# Side-chain preferences of a nanobody against a DUF4143 domain-containing protein

The target is a DUF4143 domain-containing protein, of which the sequence below may represent a single domain. The site is mainly helical, with a neighbouring loop, and presents a hydrophobic patch flanked by charged residues. The binder is a nanobody (VHH). All structures and binding outcomes described here are computed, and none comes from experiment.

Target sequence: MTEQPLRTGDASSLHMRLSALSNLLGGVRYRYASEEKLHAVMAGLMREAGHAFEHEYRLDQHNRADFWLDGLVIEVKVDGSIGDAMRQVERYIGLPQVRGVLLAGTPSWASTPLLKRPAFHGKPFHMVRLQRQAL

Starting nanobody: QVQLQESGGGLVQPGGSLRLSCAASGSSFIFLSAGWYRQTPGNQRELVATIVAGGITKYADSLKGRFTISRENAENTVYLQMNSLKPEDTAIYYCKYRVIGNDVKEYDYWGQGTQVTVSS

Backbone model:
């Protein structure tokens, strides 16, 4: 804790980590019957690519991340609106231990560019579409 | 159960090229990763290359860009393009898939191996 304190380069490193996760998770067509199985596939992909993570990680009394990767949250959405999803992203961003967020969604809005972004306090945010293959 | 069909091995002169194929068939699965390994008599299997879902690849350092792993998603087929082959590349080459089955468990499947011989 010593002589190399904080640098804004950590945000650039976090952005690169989010891009790598986004490319990994977005490059697969998912076959699943339930959200639980979707999470299992995502976990397998991340494990095989060498990412360390926790599944269903409790950040505090009121918040649990679908996936936690040393400061990064991955939130998985299989339904619902982008508005609700972004409100949940904003809750994560408000937590001091959260350094960046990846929103991964199966709905088509997950691939749509955001025309106006909420304030994220300088913390990196990515969104990726999880493409589903019909069973 | 998933079956792997390897092909493309054979005899080739130094400096030549071969393309190994590994096609998966049988029960449906979700692809996690695949890799090529090689083995010479008396030695452990050596990792050659891996590809994960999403396209990230890794290679053994000793290959120095001579080999390329790739995947054709529509055919469930993984390839190893081997260029500038040397006699020390002579080995049995095995493919391996790691997948998630319908029971949401991870499984490894191995091919039977295909001989690659690099010789004058």
């Amino acid at each position: 804790m010593t002589e190399q304190p904080l640098r804004t380069g950590d945000a650039s490193s976090l952005h690169m980590r989010l891009s790598a996760l986004s490319n990994l998770l977005g490059g697969v067509r998912y076959r699943y019957a339930s959200e639980e199985k979707l999470h299992a596939v995502m976990a397998g992909l991340m494990r095989e690519a060498g990412h360390a993570f926790e599944h269903e990680y409790r950040l505090d009394q009121h918040n649990r991340a679908d996936f936690w990767l040393d400061g990064l949250v991955i939130e998985v959405k299989v339904d619902g609106s982008i508005g609700d999803a972004m409100r949940q992203v904003e809750r994560y961003i408000g937590l001091p231990q959260v350094r960046g967020v990846l929103l991964a969604g199966t709905p088509s809005w997950a691939s749509t560019p955001l025309l106006k972004r909420p304030a994220f306090h300088g913390k990196p945010f990515h969104m990726v579409r999880l493409q589903r293959q019909a069973l | 159960q998933v079956q792997l069909q390897e092909s493309g091995g054979g005899l080739v002169q130094p400096g030549g090229s071969l393309r190994l194929s590994c096609a998966a068939s049988g029960s449906s699965f979700i692809f996690l990763s695949a890799g090529w390994y090689r083995q010479t008599p008396g030695n452990q299997r050596e990792l050659v290359a891996t590809i994960v879902a999403g396209g990230i690849t890794k290679y053994a350092d000793s290959l120095k860009g001579r080999f390329t792993i790739s995947r054709e998603n529509a055919e469930n087929t993984v390839y190893l393009q081997m260029n500038s082959l040397k006699p020390e590349d002579t080995a049995i080459y095995y493919c391996k898939y790691r997948v998630i089955g319908n029971d949401v468990k991870e499984y490894d499947y191995w091919g039977q191996g295909t001989q690659v011989t690099v010789s004058s």

Residues are numbered sequentially along each chain, without an antibody numbering scheme. Every replacement is made in the nanobody, and each mutant is compared with the parent sequence, meaning the best design up to that point.

## CDR3 and CDR2 at opposite ends of the helix

V104P replaces a CDR3 valine that rests against target K37. The mutant scores above the starting design and becomes the parent sequence. Proline reaches target E36 as well as K37, and binder G101 gains a backbone hydrogen bond to K37, although binder L32 loses contact with target E48. The loop may sit better against this end of the helix without the branched valine.

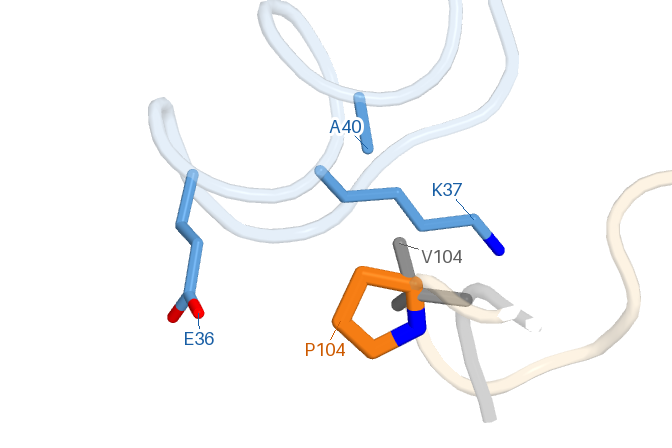
V104P beside target E36, K37 and A40, with the old side chain in gray, the new one in orange and target residues in blue. The close-ups each come from a single predicted structure, whose polar contacts are dashed; the description keeps to bonds found in a majority of the models.

In CDR2, I56A shortens a side chain that only grazes target L24 and A49. It scores below the parent sequence, so I56 stays. Alanine makes no lasting contact, suggesting that even light hydrophobic cover at this edge is useful.

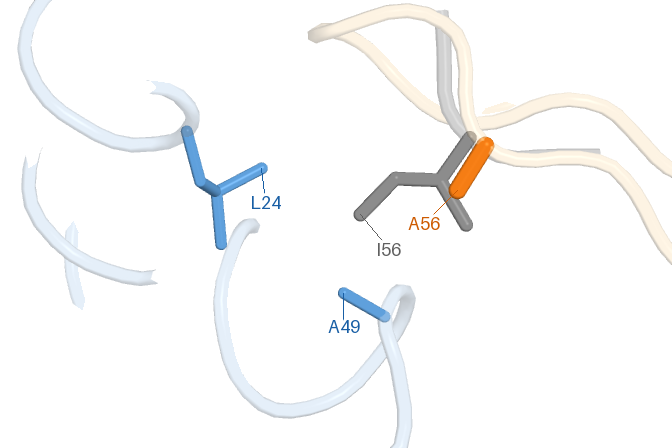
I56A with target L24 and A49.

## CDR1 over the hydrophobic patch and adjacent loop

L32I changes the branching of a leucine that lies on target G44 and L45. The result scores below the parent sequence and is dropped. Isoleucine keeps both neighbours and adds target V41 and E48, so the contacts do not explain the decline. Leucine's shape may better suit the shallow surface over the glycine.

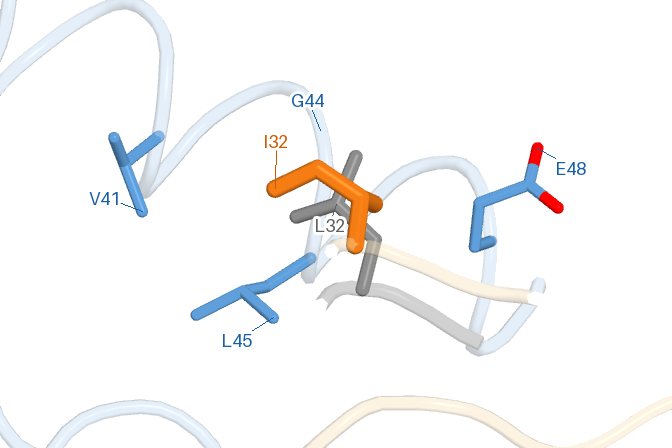
L32I with target V41, G44, L45 and E48.

The double replacement I30L and L32Y alters the residue on target V41 together with that on G44 and L45. This mutant scores far below the parent sequence and is discarded. No reliable binding arrangement is predicted. Tyrosine may be too bulky to lie so close to the helix, but its effect cannot be separated from that of I30L.

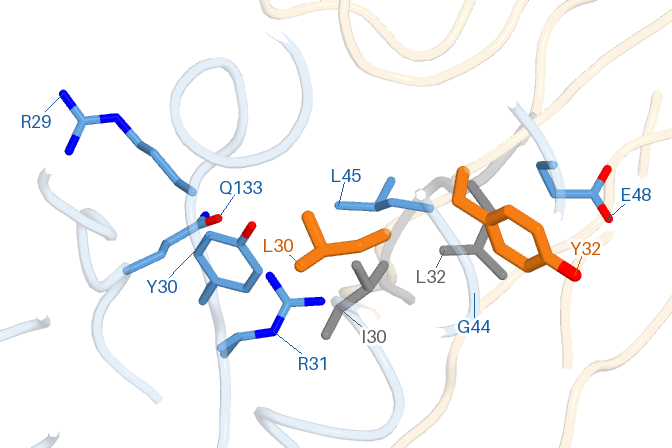
I30L and L32Y laid onto the earlier design's pose, near target residues including R31, G44, L45 and E48.

I30S puts a small polar residue in place of the isoleucine touching target V41. Scoring above the parent sequence, it is carried forward. Serine still meets V41 and forms a hydrogen bond to the backbone of target R31, while binder I100 gains contact with target K37. The likely advantage is a hydroxyl that can pair with exposed loop backbone, as a hydrocarbon side chain cannot.

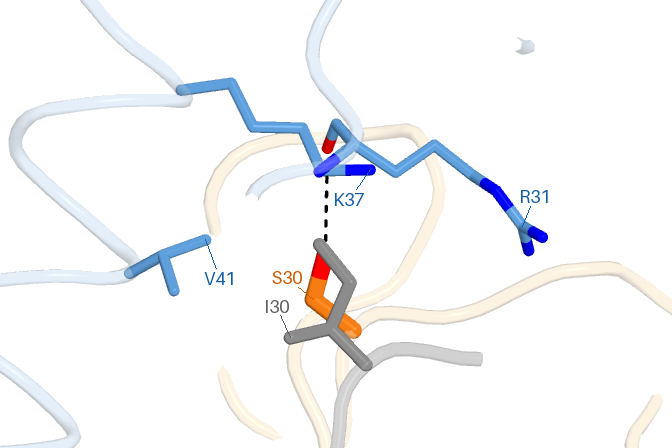
I30S with target R31, K37 and V41.

## CDR1 and CDR3 along the helix face

F29Y and I100V are made together. Binder F29 only brushes target R31, whereas I100 sits against target K37, A40 and V41. The pair scores above the parent sequence, and both replacements are kept. Y29 has no stable target contact, and V100 retains the isoleucine's partners. Target K37 now hydrogen-bonds to binder S30 and N102 instead of the G101 backbone, and binder L32 reaches target V41. The smaller valine may let the loops settle, although neither replacement is tested alone.

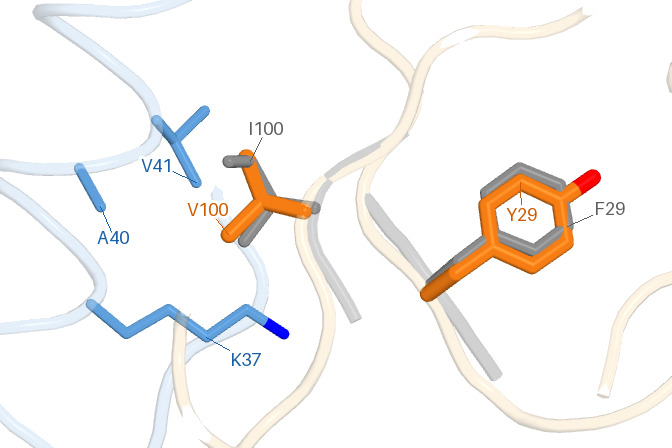
I100V and F29Y with target K37, A40 and V41.

G101D adds a carboxylate where glycine is only in marginal contact with target K37. The mutant scores level with the parent sequence, which keeps G101. Aspartate remains just as peripheral and forms no salt bridge, so it is probably poorly placed to use the lysine's charge.

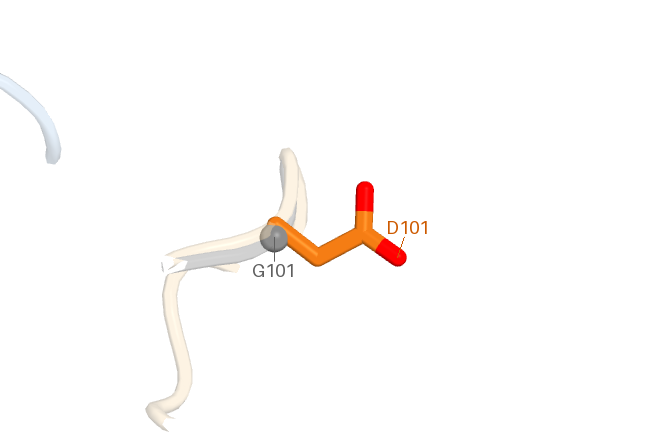
G101D, with no target residue close enough to be drawn.

S33A removes a hydroxyl that hydrogen-bonds to target E48, while V100L enlarges the residue against target K37, A40 and V41. Together they score below the parent sequence, and neither is kept. Alanine touches E48 without the hydrogen bond, leucine keeps the valine's neighbours, and binder S30 loses its bond to K37. Either lost bond, or the added bulk, could be responsible.

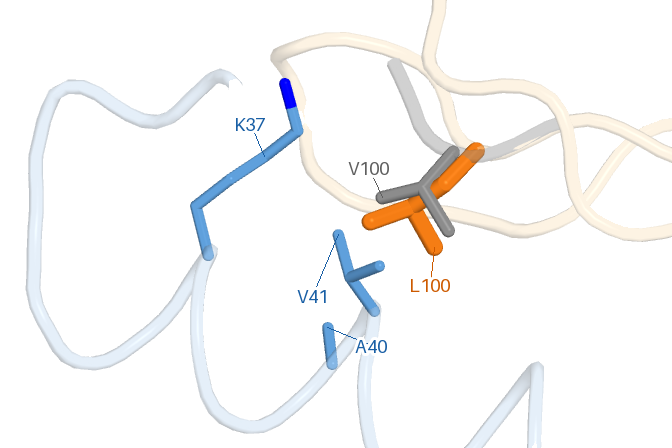
V100L with target K37, A40 and V41.

F31L exchanges a binder aromatic ring that scarcely reaches target L45. It scores about the same as the parent sequence and is not adopted. Leucine is equally marginal, suggesting that the ring contributes little to the interface. Elsewhere, binder S30 gains contact with target V41, and binder R98 loses its packing against target E48.

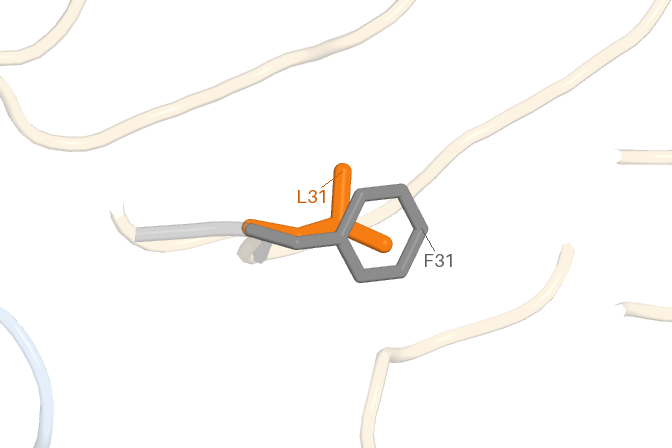
F31L, with no target residue near enough to appear.

S30I restores the original isoleucine in place of the serine bonded to target K37 and the R31 backbone. The reversion scores below the parent sequence, so serine stays. Isoleucine lies against target R31, K37 and V41 but makes neither hydrogen bond. The exchange has now been made alone in both directions, supporting the inference that polar bonding is worth more here than hydrophobic contact.

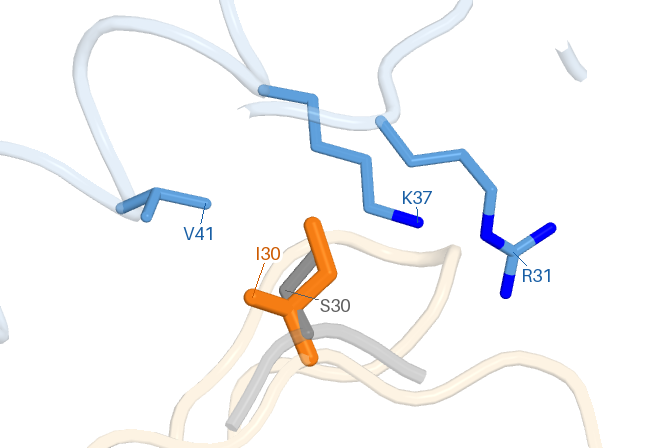
S30I with target R31, K37 and V41.

## CDR3 and the charged rim

S28N changes a CDR1 residue with no persistent target contact, and the accompanying E106T replaces a glutamate that forms a salt bridge with target R47. The mutant scores on a par with the parent sequence, which is retained. Neither new residue holds a target contact, while binder S30 gains one with V41. The bridge appears dispensable, perhaps because water competes for charges at the rim, though compensation within this mutant is possible.

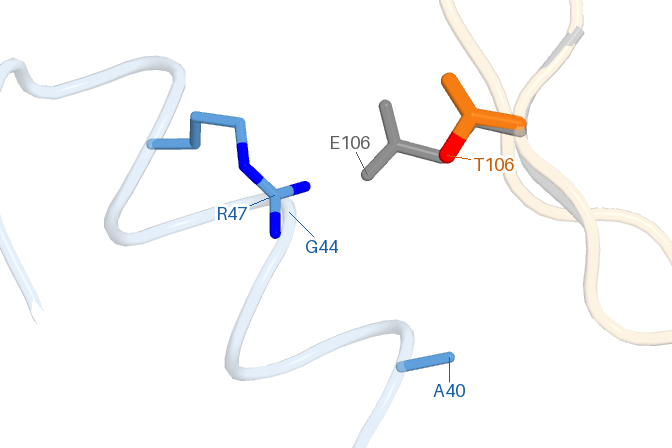
E106T with target A40, G44 and R47.

N102D converts an amide that hydrogen-bonds to target K37 into a carboxylate. It scores neither clearly above nor below the parent sequence, and N102 remains. The hydrogen bond becomes a salt bridge, whose added attraction may be offset by the cost of stripping water from the charges.

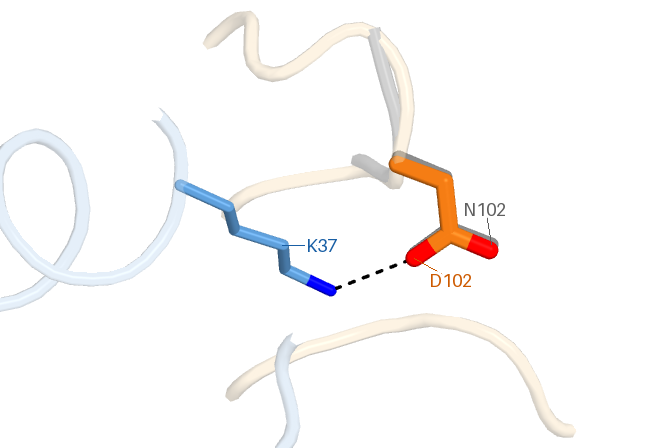
N102D with target K37.

P104A removes the proline ring, which by now rests on target E36, K37 and A40. The mutant scores level with the parent sequence, and proline is kept. Alanine touches E36 and K37 but not A40, and binder R98 no longer packs against target E48. Proline's rigidity therefore seems unnecessary, and its earlier advantage may reflect a compact fit against E36, which alanine also reaches and valine does not.

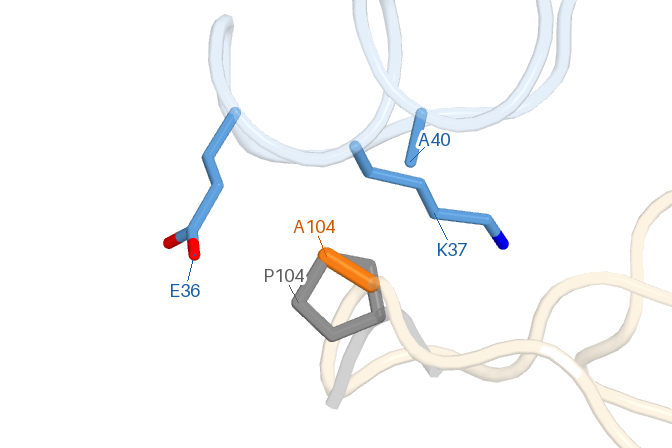
P104A with target E36, K37 and A40.

## The hydrophobic centre and its polar neighbours

L32E introduces a charge where leucine covers target V41, G44 and L45, and R98N removes an arginine that lies against target E48 and forms a salt bridge with it. The combination scores far below the parent sequence and is dropped. Its position on the target cannot be predicted with confidence. Burying a carboxylate and losing the bridge are both plausible causes, and their shares are unknown.

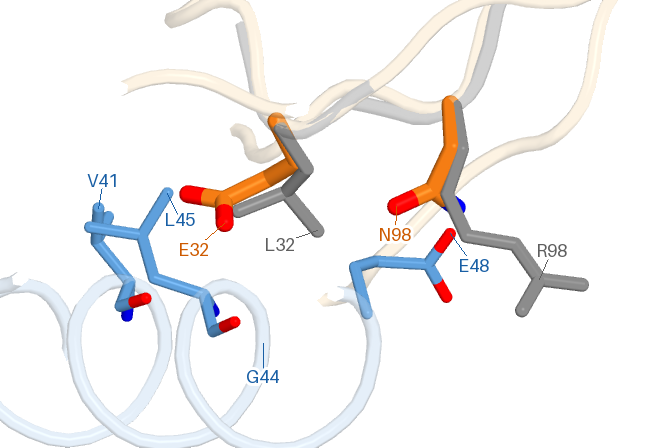
L32E and R98N laid onto the earlier design's pose, with target V41, G44, L45 and E48.

S30K replaces the serine bonded to target R31 and K37, while L32G removes the side chain on target V41, G44 and L45. This mutant also scores far below the parent sequence, which stands. No dependable model of the complex emerges. Glycine would leave the patch uncovered, and lysine would bring positive charge near R31 and K37, so either or both may be at fault.

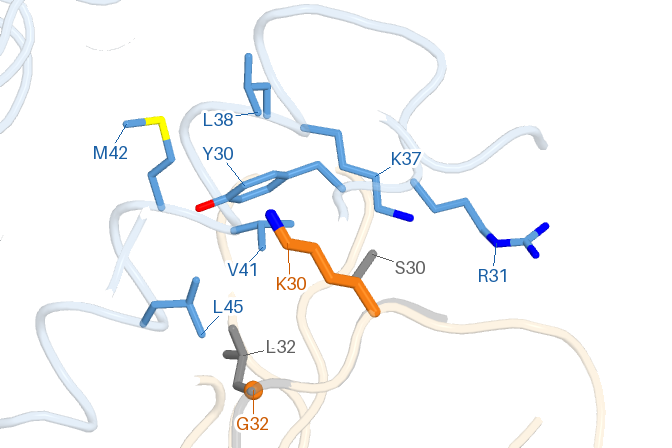
S30K and L32G laid onto the earlier design's pose, near target residues including R31, K37, V41 and L45.

## The interface as a whole

The best design carries F29Y, I30S, I100V and V104P. It scores far above the starting nanobody, and its interface is predicted with confidence.

Final nanobody: QVQLQESGGGLVQPGGSLRLSCAASGSSYSFLSAGWYRQTPGNQRELVATIVAGGITKYADSLKGRFTISRENAENTVYLQMNSLKPEDTAIYYCKYRVVGNDPKEYDYWGQGTQVTVSS

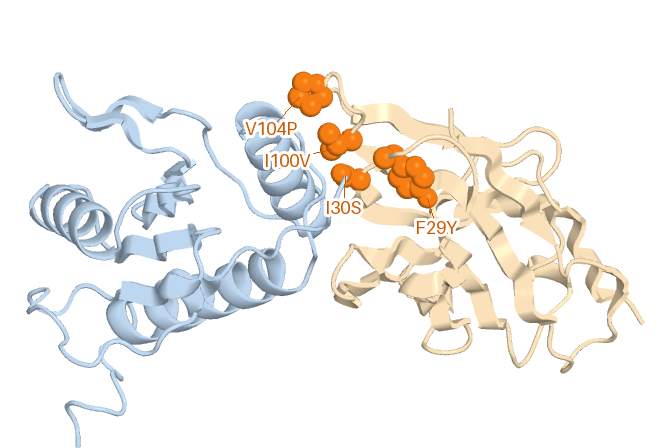
The final complex, with the target in pale blue, the binder in pale orange and side chains that differ from the start as orange spheres.

The predictions favor a hydrophobic centre with precisely placed polar groups around it. Leucine is preferred at binder position 32, over target V41, G44 and L45. Even isoleucine scores below it, and the mutants with tyrosine, glutamate or glycine score far below, although each includes another replacement. Binder position 30 favors serine, bonded to target K37 and the R31 backbone, over isoleucine. In CDR3, compact side chains suit the helix: proline or alanine at 104 and, on the evidence of double replacements only, valine at 100.

At the other end, the predictions favor keeping binder I56 rather than shortening it and, less certainly, preserving S33 and R98 as polar partners of target E48. Negative charge at binder position 101 or 102 brings no predicted gain, and the bridge to target R47 appears optional. The changes to avoid are those that disturb the central leucine or remove the hydrogen bonds on either side of it.